# Reading a nanobody interface through its substitutions

Our target was a YlxR domain-containing protein from Microbacteriaceae: MEPVRTCVGCRSRAPRSSLLRVVAQDSELVVDPSATRPGRGAWLHPVEECLELALKRRAFGRALRVEGTLDTATIRSQFIRTG

Our binder started as this nanobody: QVQLVESGGGLVQAGGSLRLSCAASGSTSSIKTMGWYRQAPGKQRELVAAIIGGVVHYYGDFVKGRFTISRGNAKNTVYLQMNSLSVEDTAVYYCAANRKVAVGGDPDYWGQGTQVTVSS

A model of the two together, with the target as the first chain:
């Protein structure tokens, strides 16, 4: 049985292989698809809805144990809709 | 410029299996996500499966373990193994690719589609 993690957006549990790892680097949220970057990670379904829920609830700060403002520009551009 | 070419569709009896292939060509280094959508007559296109960042495997809820997406790095190819097919799986299946790590928006590139027909 592969490891299970909770999506910080929708709060549902899912296999780790179905979730993106998100880390804070230099106070910036960054997707870590290979799960190789050091530090604490948060897990997120690779869908825009889950990103928006997590950002609206400020869930990343709690999950990553980071105080202060996290820059969201990069992670939004990694998810942004085309067009 | 990316082109996607599907193959492997066809007619199959209920309970049977099919394997779809999609090959990407052109400026493929920018592709972060590849996957499959399907559209049955009168319905909206829906996500079937995707590989994100080459590592994360995501499936639509209706798949329920019956389909498996996999990736061969040669020629930027993805496969969809479809098992335990039912008439409800009848649809045009489209390969799709995206320069983003998510599946929530419209893909950047679409293939022409391949028909899958499941007979009872």
């Amino acid at each position: 049985m592969e490891p299970v993690r909770t999506c910080v957006g929708c709060r549902s549990r899912a296999p780790r292989s179905s979730l993106l790892r998100v880390v804070a680097q230099d106070s910036e949220l960054v997707v870590d698809p290979s799960a190789t970057r050091p530090g604490r990670g948060a897990w997120l379904h690779p869908v825009e809805e889950c990103l928006e829920l997590a950002l609206k609830r400020r869930a990343f700060g709690r999950a990553l144990r980071v105080e202060g403002t996290l820059d969201t520009a990069t992670i939004r551009s990694q998810f942004i809709r085309t067009g | 410029q990316v082109q996607l070419v599907e193959s492997g569709g066809g007619l199959v009896q209920a309970g049977g299996s099919l394997r779809l292939s999609c090959a990407a060509s052109g400026s493929t280094s920018s592709i972060k996500t590849m996957g499959w959508y399907r559209q049955a007559p009168g319905k909206q296109r829906e996500l079937v499966a995707a590989i994100i960042g080459g590592v994360v495997h995501y499936y639509g809820d209706f798949v329920k373990g019956r389909f498996t997406i996999s990736r061969g790095n040669a020629k930027n190819t993805v496969y969809l193994q479809m098992n335990s097919l039912s008439v409800e799986d009848t649809a045009v299946y489209y390969c799709a690719a995206n320069r983003k790590v998510a599946v929530g928006g419209d893909p950047d590139y679409w293939g022409q589609g391949t028909q899958v027909t499941v007979s009872s």

Let's begin with the site, numbering each chain sequentially rather than by an antibody scheme. The binder's CDR2 loop lay against target residues Ser17 to Leu20, Pro46 and Val47. Its CDR3 loop reached the target's Val31, Pro46 and Ser77 to Ile80, where a helix gave way to a loop.

Every structure and outcome here was computed, and none was checked by experiment. Each design was compared with its parent, the best binder up to that point.

## Ala102→Asn

We began in CDR3, where Ala102 rested against the target's Phe79. Asparagine brought a predicted gain and was carried forward. It touched the same ring, so the contacts alone did not explain the improvement.

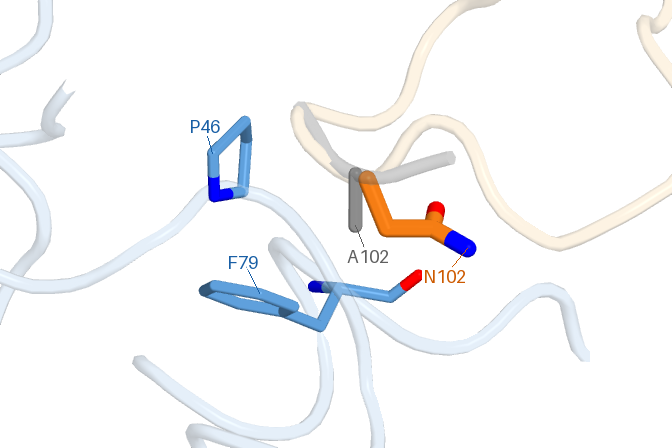
Ala102→Asn, with the old side chain gray, the new one orange, and target residues Pro46 and Phe79 blue. The close-ups each come from a single predicted structure, whose polar contacts are dashed; the text goes by what most predictions agree on, which may be fewer bonds.

## Gly105→Glu

Further along CDR3, Gly105 grazed the target's Arg81. With glutamate there, the design ranked worse. No salt bridge formed: Glu105 found no steady partner, and the binder sat differently. Perhaps the loop relied on glycine's backbone freedom.

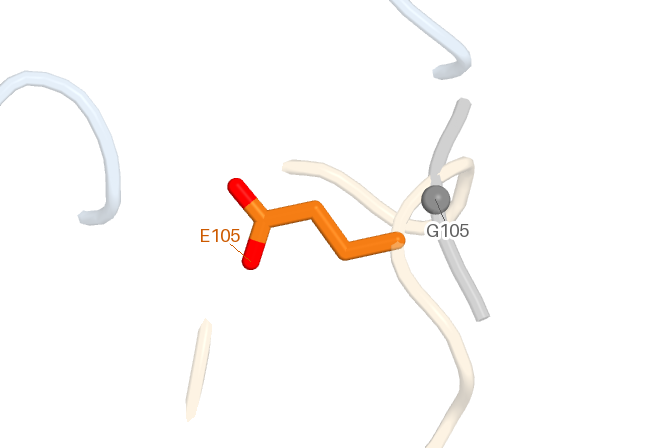
Gly105→Glu, with the old binder laid onto the new pose and no target residue near enough to draw.

## Lys100→Asp and Asn102→Asp

Lys100 hydrogen-bonded to the backbone of target Ser77 and lay along Gln78 to Arg81, while Asn102 touched target Phe79. Making both aspartate gave a predicted loss. The pose changed, leaving Asp100 against target Ser17 and Asp102 only brushing Ser17, Pro33 and Ser34. The nearby negative charges may have disturbed the loop, though neither was tested alone.

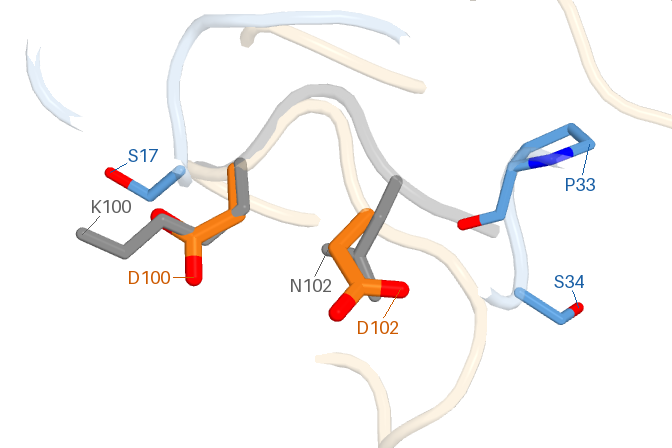
Lys100→Asp and Asn102→Asp near target Ser17, Pro33 and Ser34, with the old binder laid onto the new pose.

## Val101→Ile

Val101 nestled among the target's Leu20, Val31, Gln78 and Phe79, sharing a backbone hydrogen bond with Gln78. Isoleucine, just one carbon larger, ranked far worse. It kept everything but the Leu20 contact, and binder Asn102 even gained a hydrogen bond to Phe79's backbone. This largely hydrophobic patch seemed sensitive to side-chain shape.

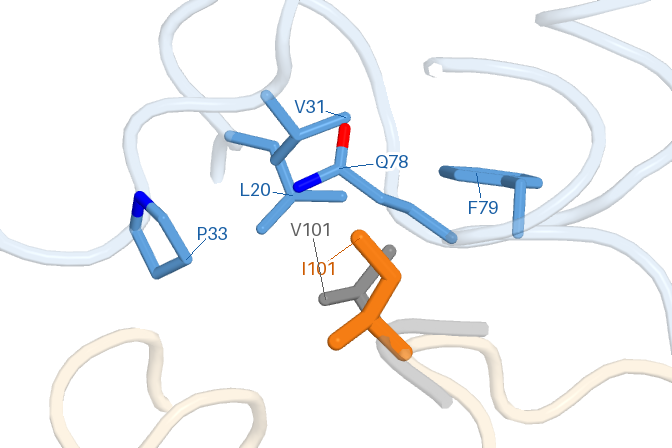
Val101→Ile among target Leu20, Val31, Pro33, Gln78 and Phe79.

## His57→Tyr

Over in CDR2, His57 made a backbone-to-backbone hydrogen bond with target Ser17. Tyrosine produced a large predicted loss. In a different pose, it bonded instead to the backbone of target Gln78 and leaned on Ile80. A backbone bond can apparently depend on the side chain attached.

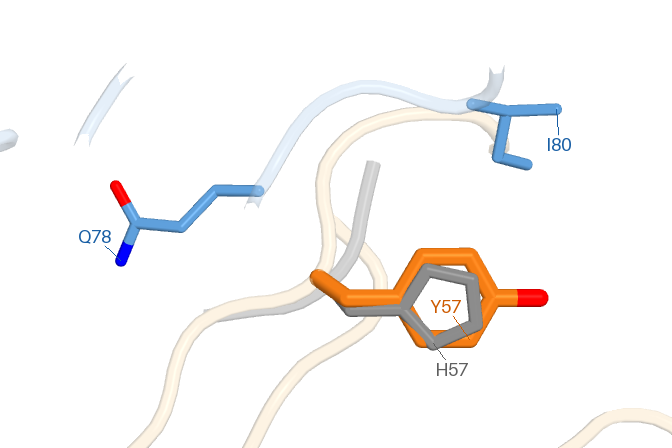
His57→Tyr beside target Gln78 and Ile80, with the old binder laid onto the new pose.

## Val55→Arg and Val101→Leu

Val55 only skimmed the target's Ser17, Pro33 and Ser34, while Val101 still met Leu20, Val31, Gln78 and Phe79. The double substitution ranked better and became the parent.

Arg55 hydrogen-bonded to the backbones of target Arg16, Leu19 and Pro33 and lay against Ser34 and Ala35, despite Arg16's nearby positive charge. Leu101 kept target Val31 and Gln78, backbone bond included, and traded Leu20 and Phe79 for Pro33. Binder Asn102 gained a bond to Phe79's backbone. Arginine's long reach and hydrogen-bond donors plausibly suited the exposed backbone, but we cannot divide the credit between the substitutions.

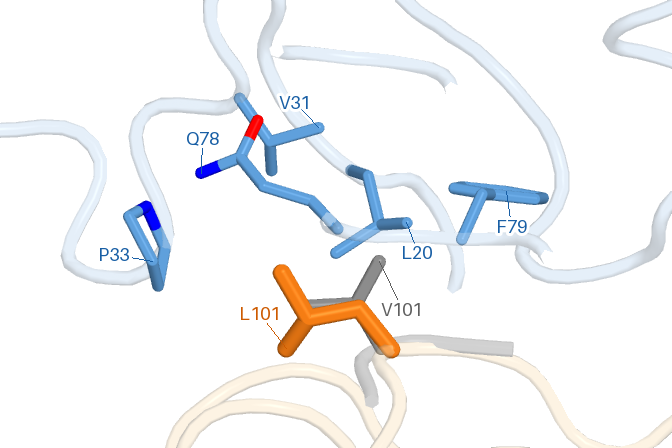
Val101→Leu among target Leu20, Val31, Pro33, Gln78 and Phe79.

## Asn102→Leu

Asn102 now both touched target Phe79 and bonded to its backbone. Substituting leucine led to a predicted loss. The packing survived, but leucine's side chain could not hydrogen-bond, and binder Leu101 stopped resting on target Gln78. A compact polar group probably fitted better here.

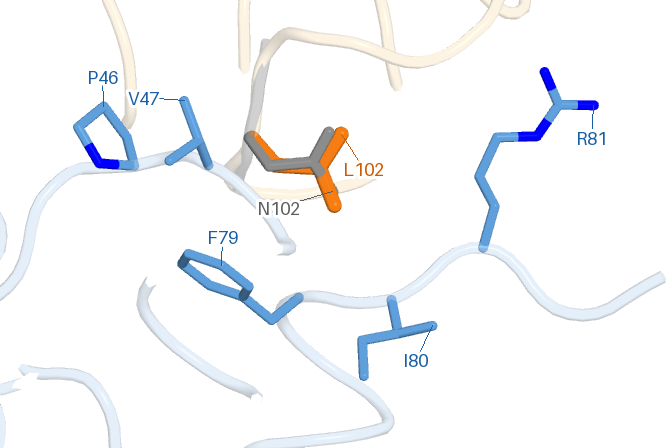
Asn102→Leu with target Pro46, Val47, Phe79, Ile80 and Arg81.

## Val56→Ile

Val56 sat against the target's Ser18, Leu19 and Leu20. The isoleucine design ranked far worse. Those contacts remained, but binder Leu101 lost its packing against target Gln78. Extra bulk in a snug spot may have nudged the other loop, although the contacts hardly explained so large a loss.

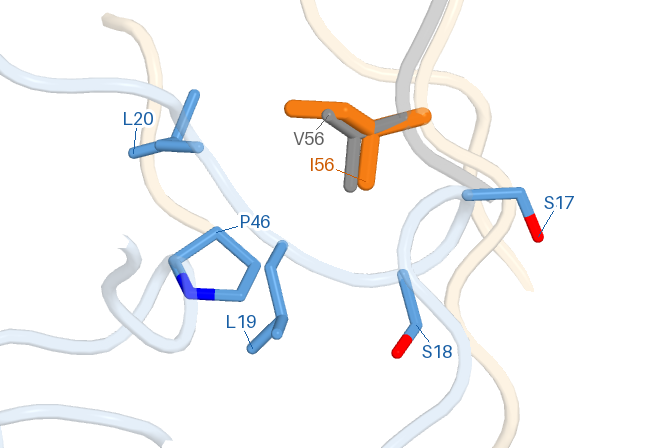
Val56→Ile against target Ser17 to Leu20 and Pro46.

## His57→Leu and Leu101→Ile

His57 held its backbone bond to target Ser17, and Leu101 met the target's Val31, Pro33 and Gln78. Changing both brought a large predicted loss. The binder could not be placed reliably, so we had no new contacts to interpret, and either substitution could have been responsible.

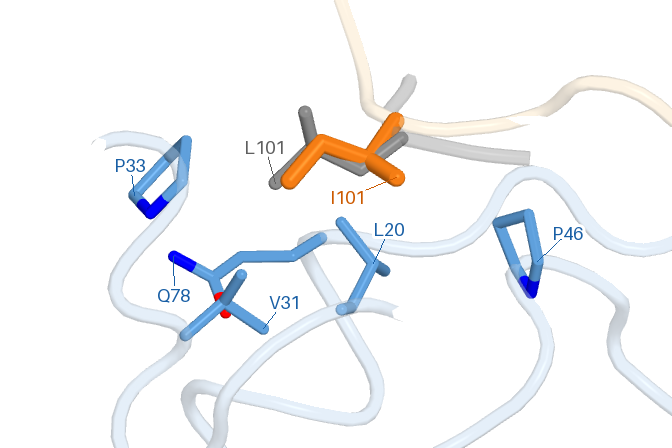
Leu101→Ile with target Leu20, Val31, Pro33, Pro46 and Gln78.

## His57→Met

What about methionine alone in place of His57, the backbone partner of target Ser17? It ranked far worse. Met57 spread over target Ser18 to Leu20 and Pro46, but the Ser17 bond disappeared. On the binder, Val103 gained packing against Pro46 while Ile52 lost it, and Arg55 let go of target Leu19 and Ala35. Methionine seemed to win its contacts at its neighbors' expense.

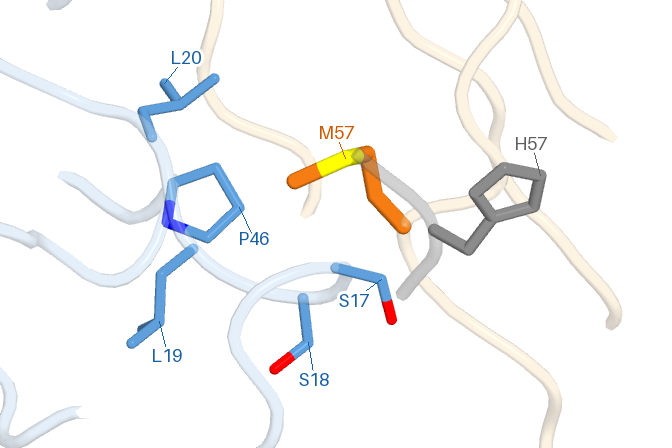
His57→Met beside target Ser17 to Leu20 and Pro46.

## Asn98→Trp and Asn102→Met

Asn98 lightly touched target Arg81, and Asn102 had its packing and hydrogen bond with target Phe79. A large predicted loss followed their replacement. Trp98 found no lasting contact, and Met102 kept only the packing. Binder Tyr58 also left target Pro46, and binder Asp106 lost its backbone bond to Arg81. Bulk at either position may have distorted CDR3.

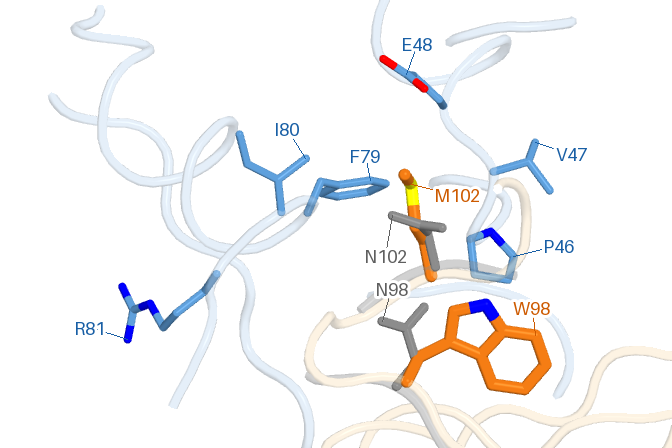
Asn98→Trp and Asn102→Met with target Pro46 to Glu48 and Phe79 to Arg81.

## Leu101→Asn

We returned to Leu101, seated against target Val31, Pro33 and Gln78. Asparagine, similar in size but polar, ranked worse. In an altered pose, it bonded to the backbones of target Ser17 and Ser18 and touched Ser18 and Pro46. An amide was probably a poor match for the hydrophobic patch that leucine had covered.

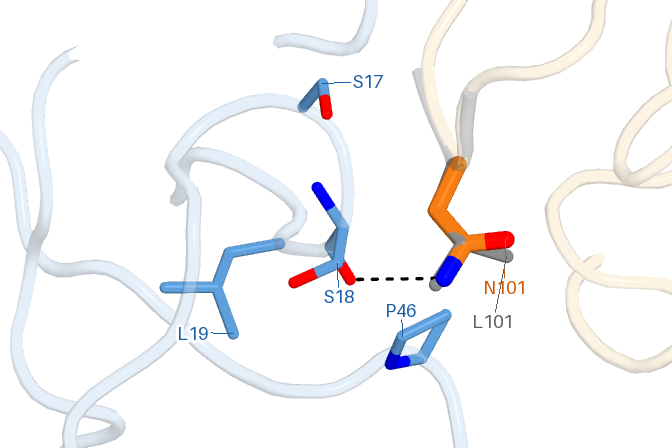
Leu101→Asn near target Ser17 to Leu19 and Pro46, with the old binder laid onto the new pose.

## Gly53→Lys

Gly53 in CDR2 made only glancing contact with target Pro33. The result with lysine was a predicted loss. Lys53 settled against Pro33 and binder Val103 against target Pro46, but binder Asn102 and Asp106 lost their hydrogen bonds to target Phe79 and Arg81. The added packing apparently did not repay that cost.

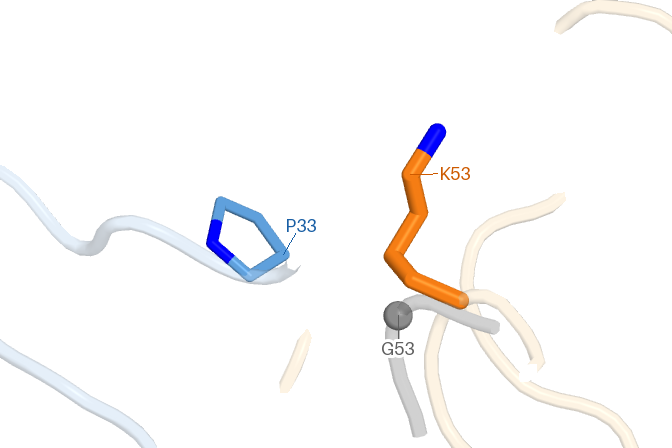
Gly53→Lys beside target Pro33.

## Tyr58→His

Tyr58 rested on the target loop at Pro46 and Val47. Histidine gave a predicted gain, and this design became the parent. The smaller ring scarcely reached Pro46, and binder Asn102 lost its bond to target Phe79. The contacts offered no explanation for the gain.

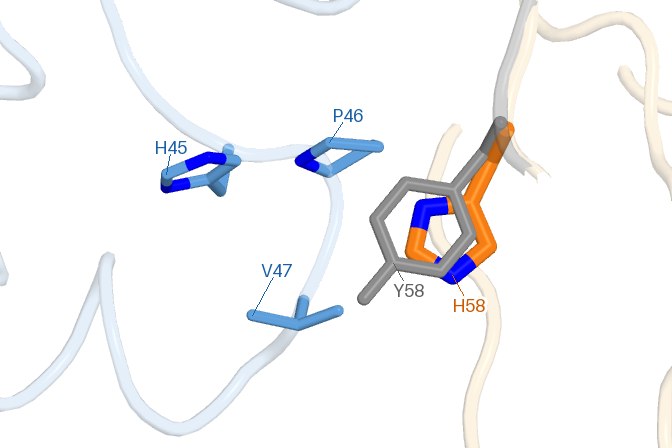
Tyr58→His beside target His45, Pro46 and Val47.

## Lys100→Asn and Leu101→Val

Lys100 now bonded to the backbones of target Ser77 and Ile80 and lay along Gln78 to Ile80, while Leu101 touched target Val31, Pro33 and Gln78. This pair of substitutions ranked worse.

Asn100 retained only target Phe79, and Val101 met Leu20, Val31 and Phe79, keeping the Gln78 backbone bond. Elsewhere, binder Ile52, Asn102 and Val103 gained contacts with target Leu20, Glu48 and Pro46, respectively, and binder Arg55 was no longer close to target Arg16's charge. The losses around the helix end may have outweighed all this, though neither substitution was isolated.

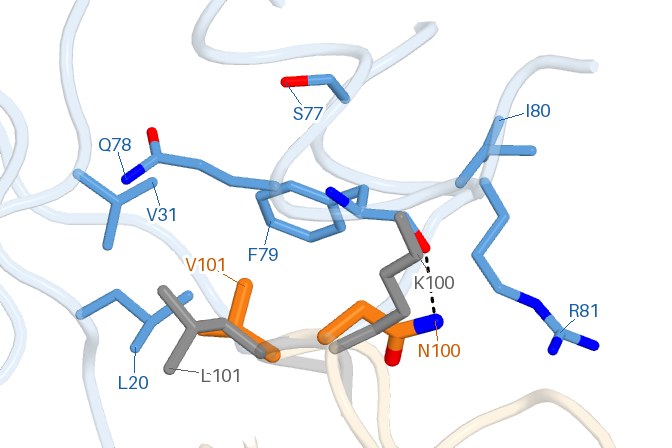
Lys100→Asn and Leu101→Val with target Leu20, Val31 and Ser77 to Arg81.

## Val103→Met

Val103 shared a backbone hydrogen bond with target Pro46. With methionine, the predicted loss was large. That bond gave way to a faint contact, and binder Arg55 lost its bond to target Arg16, although Asn102 regained its bond to target Phe79. Short, branched valine may have held the backbone in position.

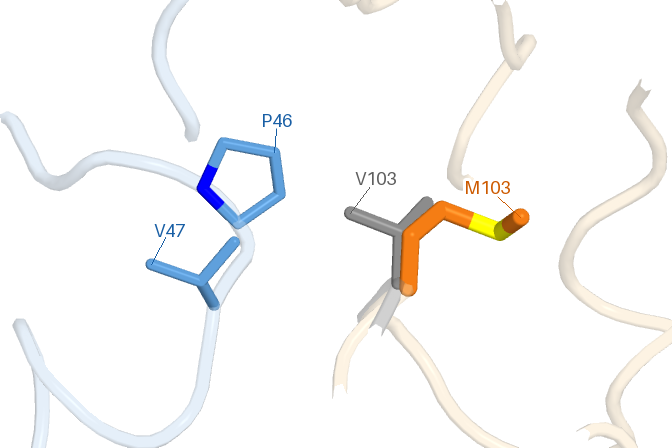
Val103→Met beside target Pro46 and Val47.

## Lys100→Gly and Asn102→Ala

Lys100 still engaged target Ser77 to Ile80, and Asn102 touched target Phe79. Trimming both left the ranking about the same, and the parent stayed. Gly100 merely brushed target Gln78, Phe79 and Arg81, while Ala102 kept Phe79. Lysine's contacts may have mattered less than they appeared to, or the substitutions may have offset each other.

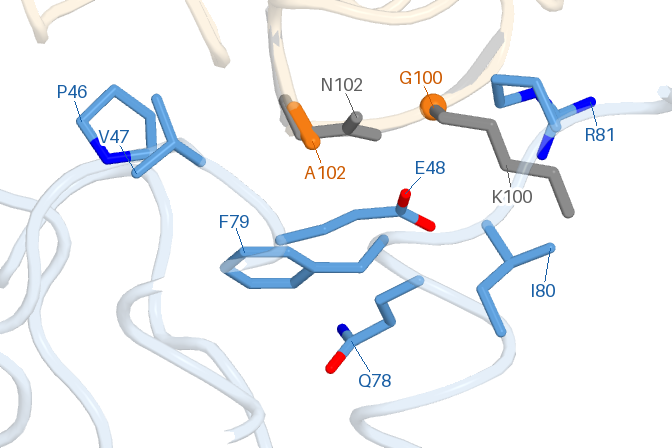
Lys100→Gly and Asn102→Ala with target Pro46 to Glu48 and Gln78 to Arg81.

## Val55→Arg, Tyr58→His, Val101→Leu and Ala102→Asn together

The best design of the series carried these four substitutions: QVQLVESGGGLVQAGGSLRLSCAASGSTSSIKTMGWYRQAPGKQRELVAAIIGGRVHHYGDFVKGRFTISRGNAKNTVYLQMNSLSVEDTAVYYCAANRKLNVGGDPDYWGQGTQVTVSS

It ranked far better than the start, and its interface was predicted with confidence.

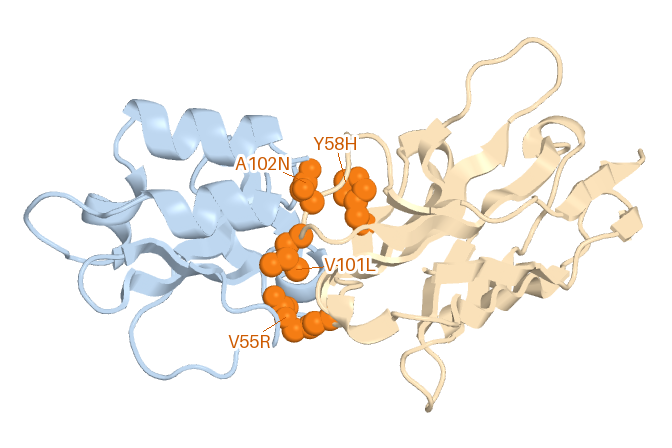
The final complex, with the target pale blue, the binder pale orange and side chains that differ from the start as orange spheres.

So what did this target want? The predictions favored a binder that hydrogen-bonded to its backbone and fitted its hydrophobic patches closely. In CDR2, that meant small Val56 against target Ser18 to Leu20, His57 paired with target Ser17, and Ile52 on target Pro46, with histidine preferred to tyrosine at 58. The long hydrogen-bond donor Arg55 was favored jointly with Leu101.

In CDR3, the predictions favored hydrophobic leucine at 101 by target Val31 and Pro33, compact asparagine at 102 by target Phe79, and valine at 103 bonded to target Pro46. Binder Lys100 and Asp106 added hydrogen bonds around the helix end, though glycine at 100 was tolerated alongside Ala102.

The changes to avoid were replacing His57, enlarging Val56 or Val103, putting isoleucine or asparagine at 101 or a bulky hydrophobic residue at 102, and giving Gly53 or Gly105 a long charged side chain. In these models, even one extra carbon could be costly, and added contacts did not guarantee a better design.